The target was the antibiotic biosynthesis monooxygenase of Shewanella: MIAVIFEVVPTKEGKEEYLHVAAEMRQYLEGRKGLISIERFQSLTDDGKVLSLSFWDDMASITQWRNQMAHSIAEQTGIVPCLFNAYRIRVAEVVQDYSETVHEAAE

The starting binder was a nanobody, numbered sequentially rather than by an antibody scheme: QVQLVESGGGMVQPGGSLRLSCAASGFTDNQFYMSWVRRAPGKGPEWVSTIDEDGSSTSYADSVKGRFTISRDNAKNTLYLQMNSLKPEDTALYYCATILIFIDFALQHWGQGTQVTVSS

Folding the sequences together gives this model.
């Protein structure tokens, strides 16, 4: 299981467009083979910082997704300005996965 | 930090050739697609050609197929467009662009463009 940790600081001018583009891309991610989960988080201490956290079966699934989306975007006729002041991506292997549900186990 | 600088534009007669270059800097690796987009006077942007990260896959707009060739040299972080059999319709400001995909984000960077003018 691979975790993809994407931190981004959009420009002031580009924040609305960045969120719009991100929402459009999510439509293509829904139900995708090899994607376990994805969620976006807003930093509580920096209003300009967003975190995208996703979990994938393997690196091959991530590469296939990237190639498909790069081809789709390349064939579009729109010009999209640079929307970020800063970004960082970390790709990590999950070495342990543990969770509990706080619901009562009522049957 | 990311910069794309186009060069190689100029004035040429119909049937002539030009080679455009785009120098890319500020990237930490070569994991991005690159493309050429042009804007003719009074018109919106028109996609011309795209090349993948290692240059193994290329694509072209129908209007330039067989006349234009996209290539990249990742050792120099440079994108090229060889333009042959140029027509007056190819007159435009040519932009270099990069495309990075970060799962649910896409990022494009653009240069300032290089002018190509095809006229008698």
């Amino acid at each position: 299981m691979i975790a993809v940790i994407f931190e981004v600081v959009p420009t002031k001018e580009g924040k609305e467009e960045y969120l719009h583009v991100a929402a459009e891309m999510r439509q293509y991610l829904e139900g995708r083979k090899g994607l376990i989960s994805i969620e976006r988080f807003q930093s509580l201490t920096d209003d300009g910082k967003v975190l995208s956290l996703s979990f994938w079966d393997d690196m091959a699934s991530i590469t296939q997704w990237r190639n498909q989306m790069a081809h789709s975007i390349a064939e579009q006729t729109g010009i999209v300005p640079c929307l970020f002041n800063a970004y960082r991506i970390r790709v990590a292997e999950v070495v342990q996965d543990y969770s509990e549900t706080v619901h009562e186990a009522a049957e | 930090q990311v910069q794309l600088v186009e060069s190689g534009g100029g004035m040429v007669q119909p049937g002539g050739s030009l080679r455009l270059s785009c120098a890319a800097s500020g990237f930490t690796d070569n994991q991005f697609y690159m493309s050429w987009v042009r804007r003719a006077p009074g018109k919106g942007p028109e996609w011309v050609s795209t090349i993948d990260e290692d240059g193994s896959s290329t694509s072209y707009a129908d209007s330039v197929k067989g006349r234009f060739t996209i290539s990249r040299d990742n050792a120099k972080n440079t994108l090229y467009l060889q333009m042959n059999s140029l027509k007056p319709e190819d007159t435009a400001l040519y932009y270099c662009a990069t495309i990075l995909i970060f799962i649910d984000f896409a990022l494009q960077h653009w240069g300032q463009g290089t002018q190509v003018t095809v006229s008698s």

Every structure and every effect on binding described here was a computational prediction, not a measurement.

Round 1 changed binder aspartate 104, in CDR3, to proline. With this substitution, the binder was predicted to underperform the starting design. Asp104 had rested against target Ile38, formed a salt bridge with Arg40 and hydrogen-bonded to Ser52. The variant could not be placed reliably, but proline's rigid ring may have distorted the loop. The start remained the working design.

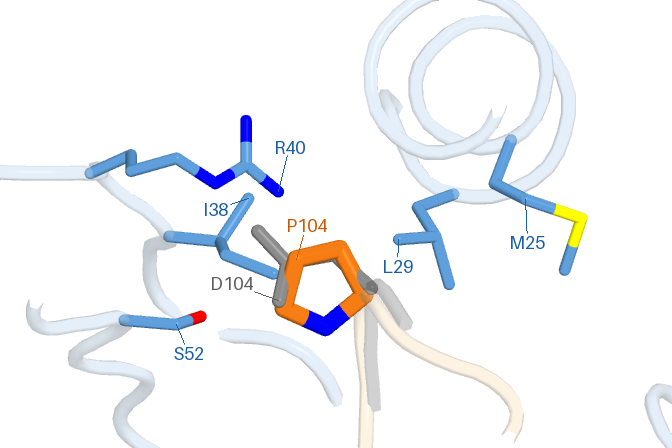
Aspartate 104 to proline, with the old side chain gray, the new one orange, and target residues including Ile38, Arg40 and Ser52 blue. These views use one predicted model apiece and draw its polar contacts as dashes; only those that persist from model to model count as bonds in the text.

For the round 2 variant, tyrosine 33 to tryptophan in CDR1, the predicted strength of binding shrank. Tyr33 had lain against Asn67 and Ala70 on a helical part of the target and hydrogen-bonded to Asn67. No dependable pose emerged for tryptophan, which is bulkier and lacks tyrosine's hydroxyl.

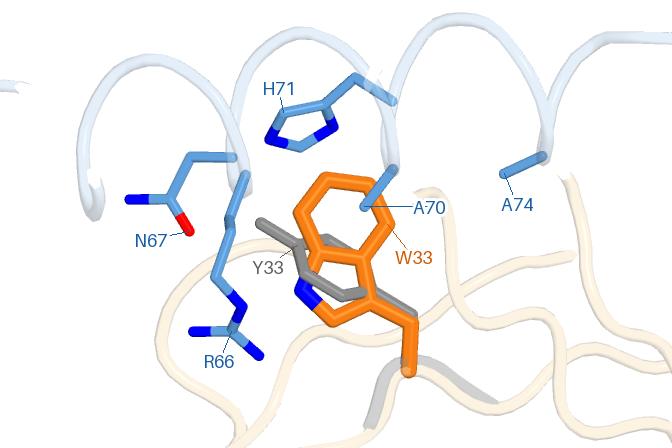
Tyrosine 33 to tryptophan, laid onto the earlier design's pose, near target Arg66, Asn67 and Ala70.

In round 3, phenylalanine 102 to glutamate in CDR3 made a poorer predicted binder than the working design. The ring had nestled among target Phe6, Tyr87 and Ile89. The variant's placement was uncertain, but a carboxylate would probably be costly to strip of water in such nonpolar surroundings.

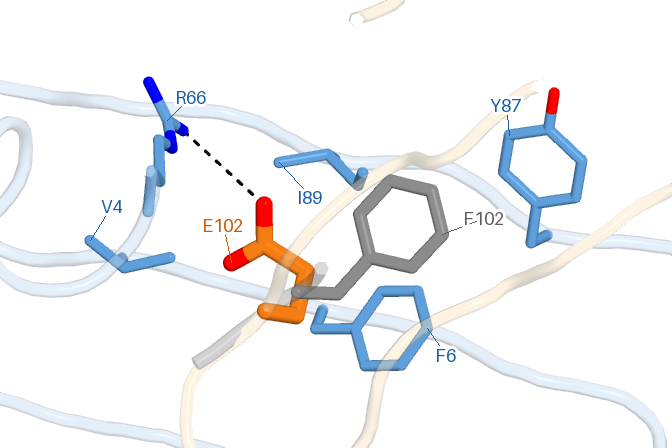
Phenylalanine 102 to glutamate, with target Phe6, Tyr87 and Ile89.

Round 4 altered CDR3 by isoleucine 103 to phenylalanine and histidine 109 to valine. The modelled grip was thereby loosened. Ile103 had fitted against target Val4, Leu29 and Trp56, its backbone hydrogen-bonded to Trp65, whereas binder His109 had only grazed target Cys82. Crowding at 103 was a plausible cause, though the pose was unresolved and neither substitution was tested alone.

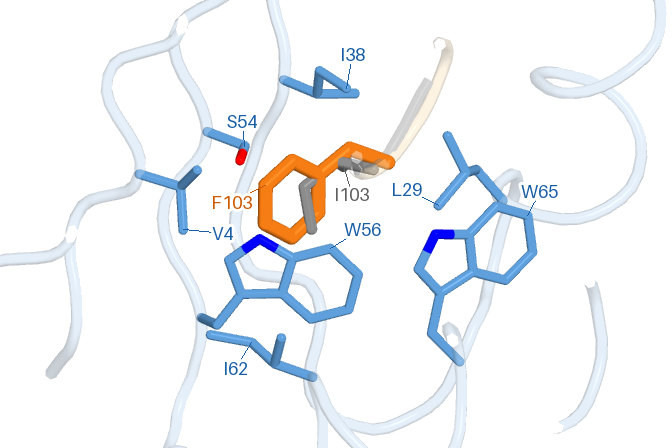
Isoleucine 103 to phenylalanine, with target Val4, Leu29, Trp56 and Trp65.

Round 5 changed leucine 107 to phenylalanine in CDR3, and with it the binder was expected to outbind the working design. The ring kept leucine's contacts with target Cys82, Phe84 and Tyr87 and also reached Val80, against which binder Gln108 ceased to pack. A broader, flat side chain seemed to suit this partly aromatic patch. The substitution was carried forward.

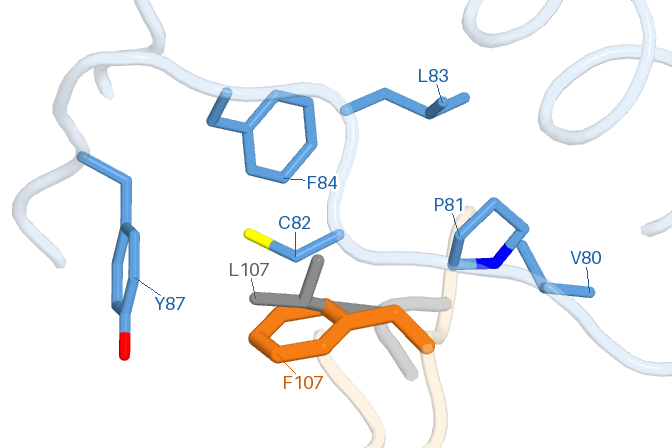
Leucine 107 to phenylalanine, with target Val80, Cys82, Phe84 and Tyr87.

For isoleucine 103 to tyrosine, in round 6, computed binding weakened. Tyrosine retained target Val4 and the backbone hydrogen bond to Trp65, but traded Leu29 and Trp56 for Ile62, Arg66 and Ile89. Binder Ala106 gained contact with target Ile73, while binder Ile101 lost a backbone hydrogen bond to target Arg66. The ring apparently could not occupy isoleucine's niche, and Ile103 stayed.

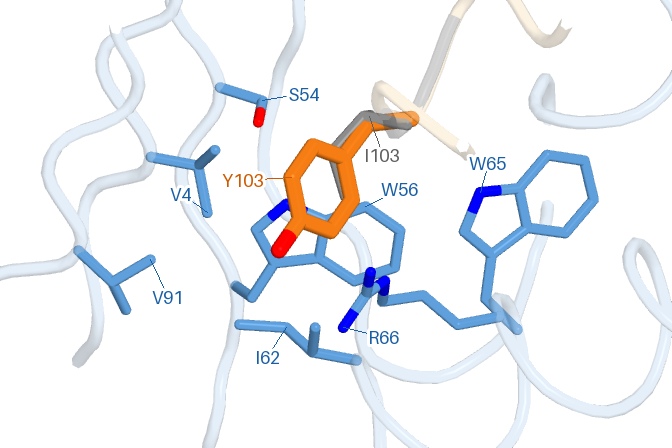
Isoleucine 103 to tyrosine, with target Val4, Trp56, Ile62, Trp65 and Arg66.

In round 7, leucine 100 to arginine in CDR3 gave a better predicted binder than the working design. Leucine had found no lasting partner, whereas arginine lay against target Tyr87 and hydrogen-bonded to it. Its long reach and polar tip seemed to outweigh the loss of backbone hydrogen bonds from binder Gln31 and Ile101 to target Arg66. Arg100 joined Phe107 in the working design.

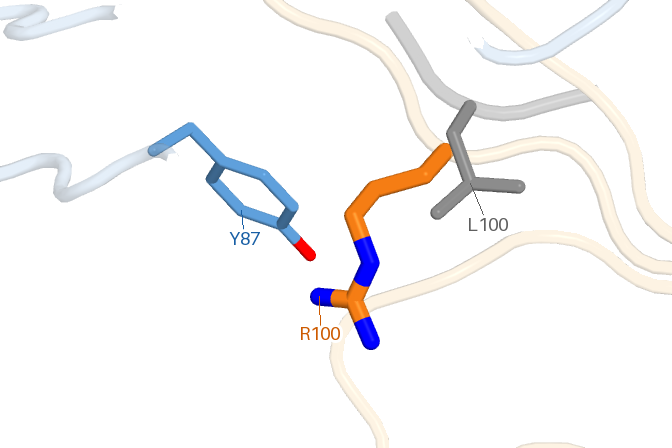
Leucine 100 to arginine, with target Tyr87.

Round 8 combined isoleucine 103 to glutamate with alanine 106 to methionine, and the predicted grip slackened. Glu103 gave up target Leu29 and Ile38 and formed a salt bridge with Arg66, which lost its bridge to binder Glu53. Met106 settled against target Met25, Ile73 and Val80, and binder Phe107 also gained contact with Val80. Exchanging salt bridges may not have repaid burying a charge. Neither substitution was kept.

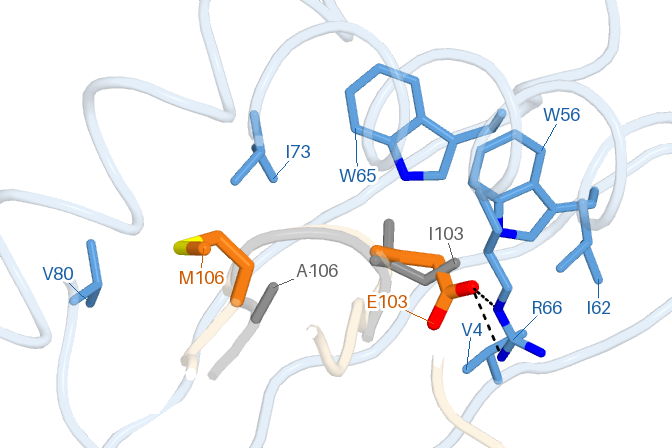
Isoleucine 103 to glutamate and alanine 106 to methionine, with target Trp56, Arg66, Ile73 and Val80.

Round 9 returned phenylalanine 107 to leucine, leaving a binder expected to underperform the working design. Of target Cys82, Phe84 and Tyr87, leucine held only Phe84, and the main-chain hydrogen bond between binder Gln108 and target Val80 disappeared. This agreed with round 5 and suggested that the ring also steadied its neighbor. Phe107 was retained.

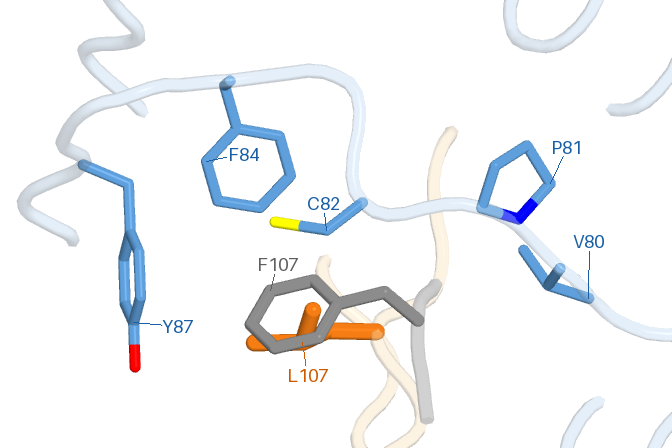
Phenylalanine 107 to leucine, with target Val80, Cys82, Phe84 and Tyr87.

For the round 10 variant, serine 59 to glutamate in CDR2, predicted binding persisted at about the same strength. Serine had merely brushed target His71, while the longer glutamate leaned on it and formed a hydrogen bond. That bond may only have replaced similar ones with water. The working design was unchanged.

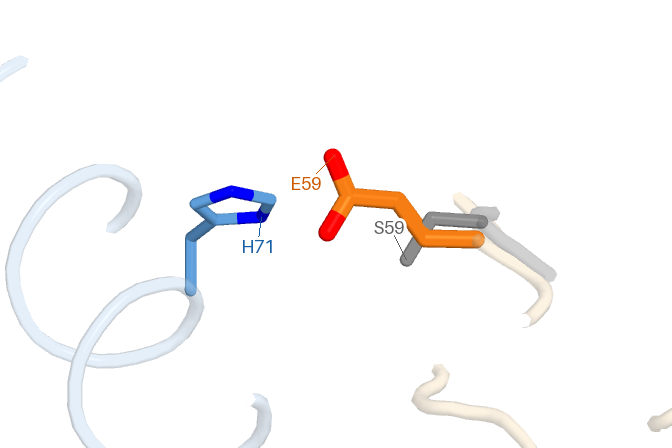
Serine 59 to glutamate, with target His71.

In round 11, alanine 106 to tyrosine made a binder computed to be roughly equivalent to the working design. Where alanine had made glancing contacts, tyrosine spread across target Val21, Met25, Ile73 and Val80 and hydrogen-bonded to Gln76. Binder Ile101 also reached target Ile73, but binder Arg100 lost its hydrogen bond to target Tyr87, perhaps offsetting the gains. Ala106 stayed.

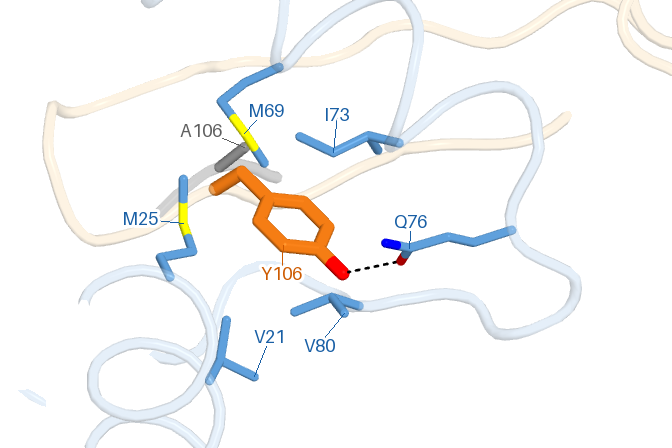
Alanine 106 to tyrosine, with target Val21, Met25, Ile73, Gln76 and Val80.

Round 12 introduced serine 59 to asparagine and, in CDR3, glutamine 108 to isoleucine. The modelled grip was greatly loosened. Position 59 still only skimmed target His71. Ile108 kept contact with target Ile73 and added Ile79, but lost the hydrogen bonds that glutamine's main chain and side chain had made to the Val80 backbone. Losing this hold on a target loop was the likelier cause, although the pairing left that unproven.

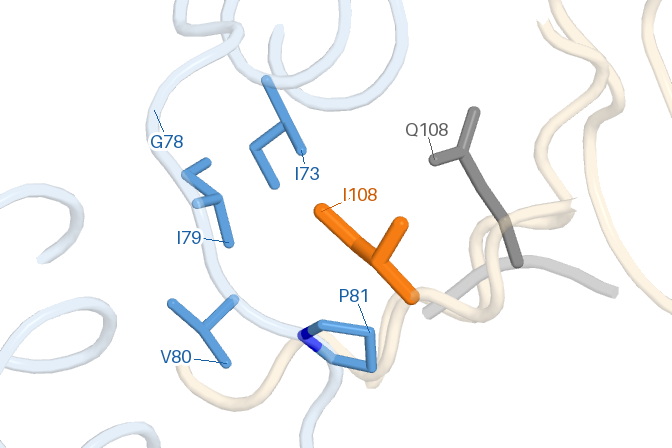
Glutamine 108 to isoleucine, with target Ile73, Ile79 and Val80.

Round 13 paired tyrosine 33 to tryptophan with phenylalanine 102 to asparagine. With both included, the binder was predicted to fall far short of the working design. No trustworthy pose was obtained. Tyr33 had touched target Arg66, Asn67 and Ala70, hydrogen-bonding to the side chain and backbone of Asn67, while Phe102 had engaged target Phe6, Tyr87 and Ile89. Both sites were probably disturbed, in unknown proportions.

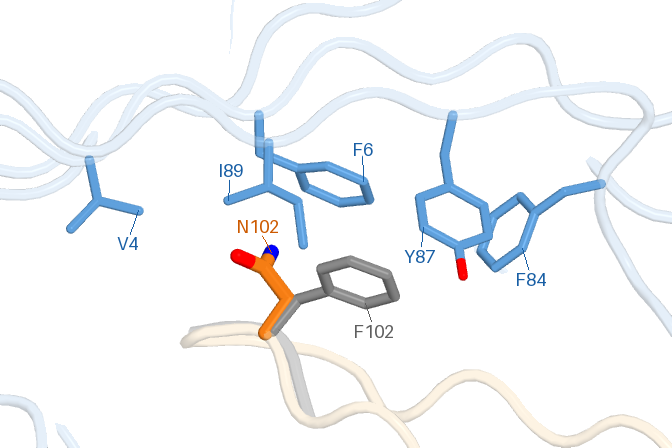
Phenylalanine 102 to asparagine, with target Phe6, Tyr87 and Ile89.

For the round 14 variant, isoleucine 101 to tyrosine with phenylalanine 107 to valine, computed binding fell sharply. Ile101 had sat against target Arg66, Met69 and Ala70, and Phe107 against target Cys82, Phe84 and Tyr87. Tyrosine may have been too large for the former site and valine too small for the latter, but the model was too uncertain to tell.

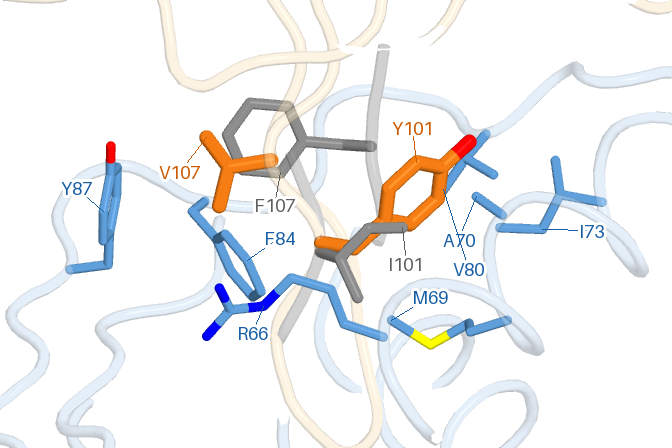
Isoleucine 101 to tyrosine and phenylalanine 107 to valine, with target Arg66, Met69, Ala70, Phe84 and Tyr87.

In round 15, binder aspartate 52 to serine in CDR2 and phenylalanine 105 to alanine in CDR3 made a better predicted binder than the working design. Asp52 had lacked a stable contact, and serine lightly touched target Asn67. Phe105 had met target Tyr18, Val21, Leu83 and Phe84; alanine sat against Phe6 and Phe84. Binder Ile101 recovered its backbone hydrogen bond to target Arg66. Less bulk may have let CDR3 settle, or removing a charge may have helped. Both substitutions were carried forward.

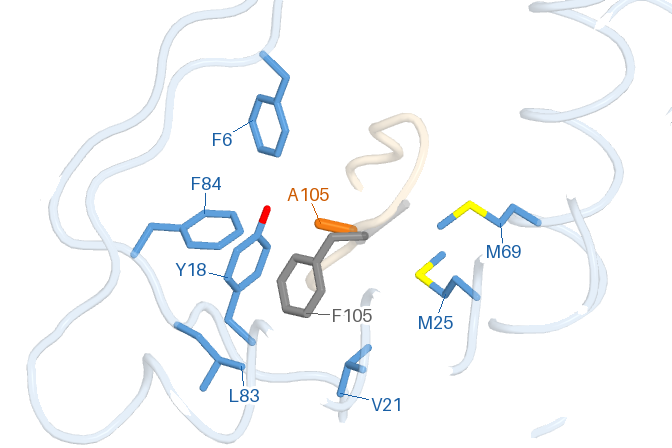
Phenylalanine 105 to alanine, with target Phe6, Tyr18, Val21, Leu83 and Phe84.

Round 16 altered the binder by phenylalanine 102 to methionine and alanine 105 to glycine, and its predicted grip became much looser. Met102 kept target Phe6 and Tyr87 but exchanged Phe84 for Ile89. Gly105 left target Phe6 and Phe84 and scarcely reached Tyr18 and Met25. Binder Ile101 lost its bond to target Arg66, and binder Asp104 its contact with target Ala22. Together, these more flexible residues may have unsettled the loop.

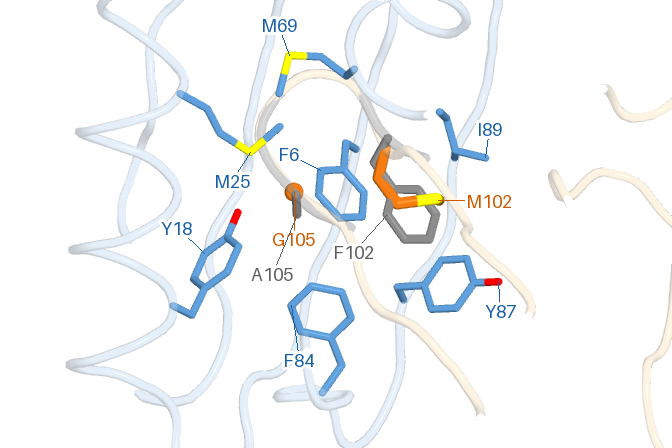
Phenylalanine 102 to methionine and alanine 105 to glycine, with target Phe6, Phe84, Tyr87 and Ile89.

With phenylalanine 107 to alanine, in round 17, the binder was expected to underperform the working design. The methyl group reached target Cys82 but neither Phe84 nor Tyr87, and the backbone bond from binder Ile101 to target Arg66 was lost. As with leucine, a smaller side chain appeared to leave this patch underfilled.

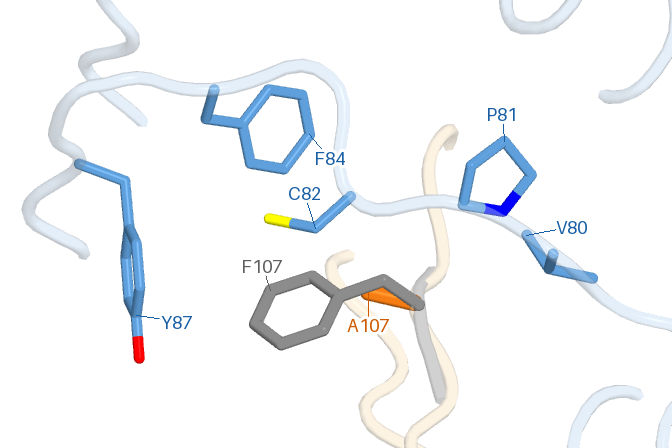
Phenylalanine 107 to alanine, with target Cys82, Phe84 and Tyr87.

For aspartate 104 to valine, in round 18, predicted binding held about level. In the working design, aspartate touched target Ala22 and Ile38 and hydrogen-bonded to target Ser52, without the earlier bridge to Arg40. Valine instead rested on target Ala22 and Met25, so nonpolar contact could apparently stand in for the polar bond. Asp104 was retained.

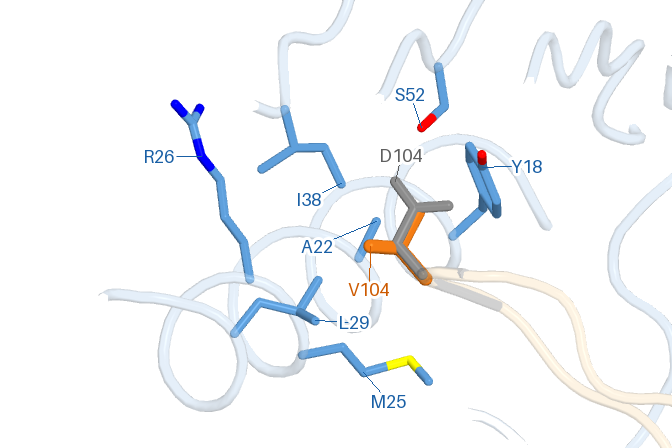
Aspartate 104 to valine, with target Ala22, Met25, Ile38 and Ser52.

Round 19 repeated phenylalanine 102 to glutamate, which made a far poorer predicted binder than the working design. Glutamate abandoned target Phe6, Phe84 and Tyr87 for Ile89 and a salt bridge with Arg66. Binder Trp47, Thr50 and Ile99 gained contacts with target Thr77, Ala74 and Ala70, respectively, while binder Tyr33 parted from target Arg66, and binder Val37 and Pro45 from target Thr77. The nanobody seemed to shift without making up for the lost aromatic packing.

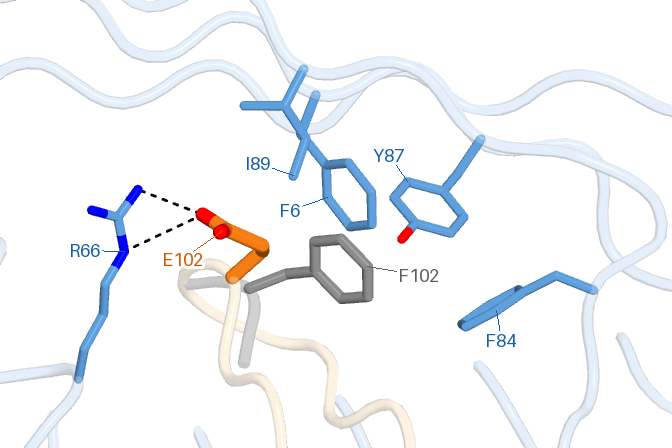
Phenylalanine 102 to glutamate, with target Phe6, Arg66, Phe84, Tyr87 and Ile89.

The best design overall was that of round 15, carrying aspartate 52 to serine, leucine 100 to arginine, phenylalanine 105 to alanine and leucine 107 to phenylalanine. It was predicted to bind far better than the start, with an interface modelled at moderate confidence.

Its sequence was: QVQLVESGGGMVQPGGSLRLSCAASGFTDNQFYMSWVRRAPGKGPEWVSTISEDGSSTSYADSVKGRFTISRDNAKNTLYLQMNSLKPEDTALYYCATIRIFIDAAFQHWGQGTQVTVSS

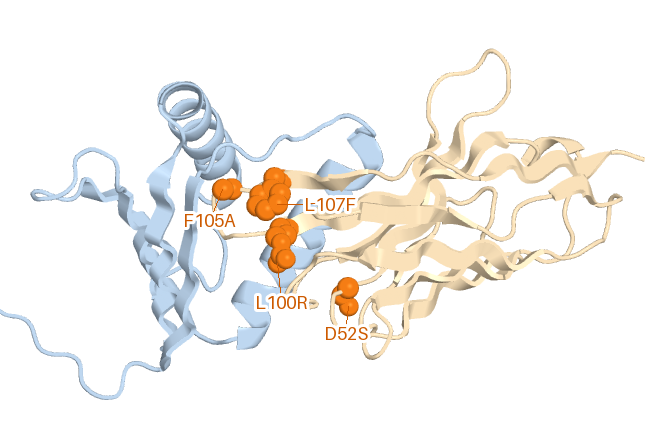
The whole final complex, with the target pale blue, the binder pale orange and the side chains that differ from the start as orange spheres.

The predictions favored a binder whose CDR3 carried the interface with well-sized hydrophobic side chains: phenylalanine at 102 and 107 for the target cluster of Phe6, Phe84 and Tyr87, and isoleucine at 103 for the niche formed by target Val4, Leu29, Trp56 and Trp65. Around these they favored hydrogen-bonding residues, with arginine at 100 for target Tyr87 and tyrosine at 33 for target Asn67. On the evidence of paired substitutions only, they also preferred isoleucine at 101, glutamine at 108 for the backbone of target Val80, and alanine at 105 together with serine at binder position 52.

Glutamate at 59, valine at 104 and tyrosine at 106 were tolerated without predicted gain. The choices to avoid were charge at 102, tyrosine and probably other bulky or charged residues at 103, proline at 104, smaller side chains at 107 and tryptophan at 33. In these models, a new salt bridge did not compensate for disturbing the hydrophobic center of the interface.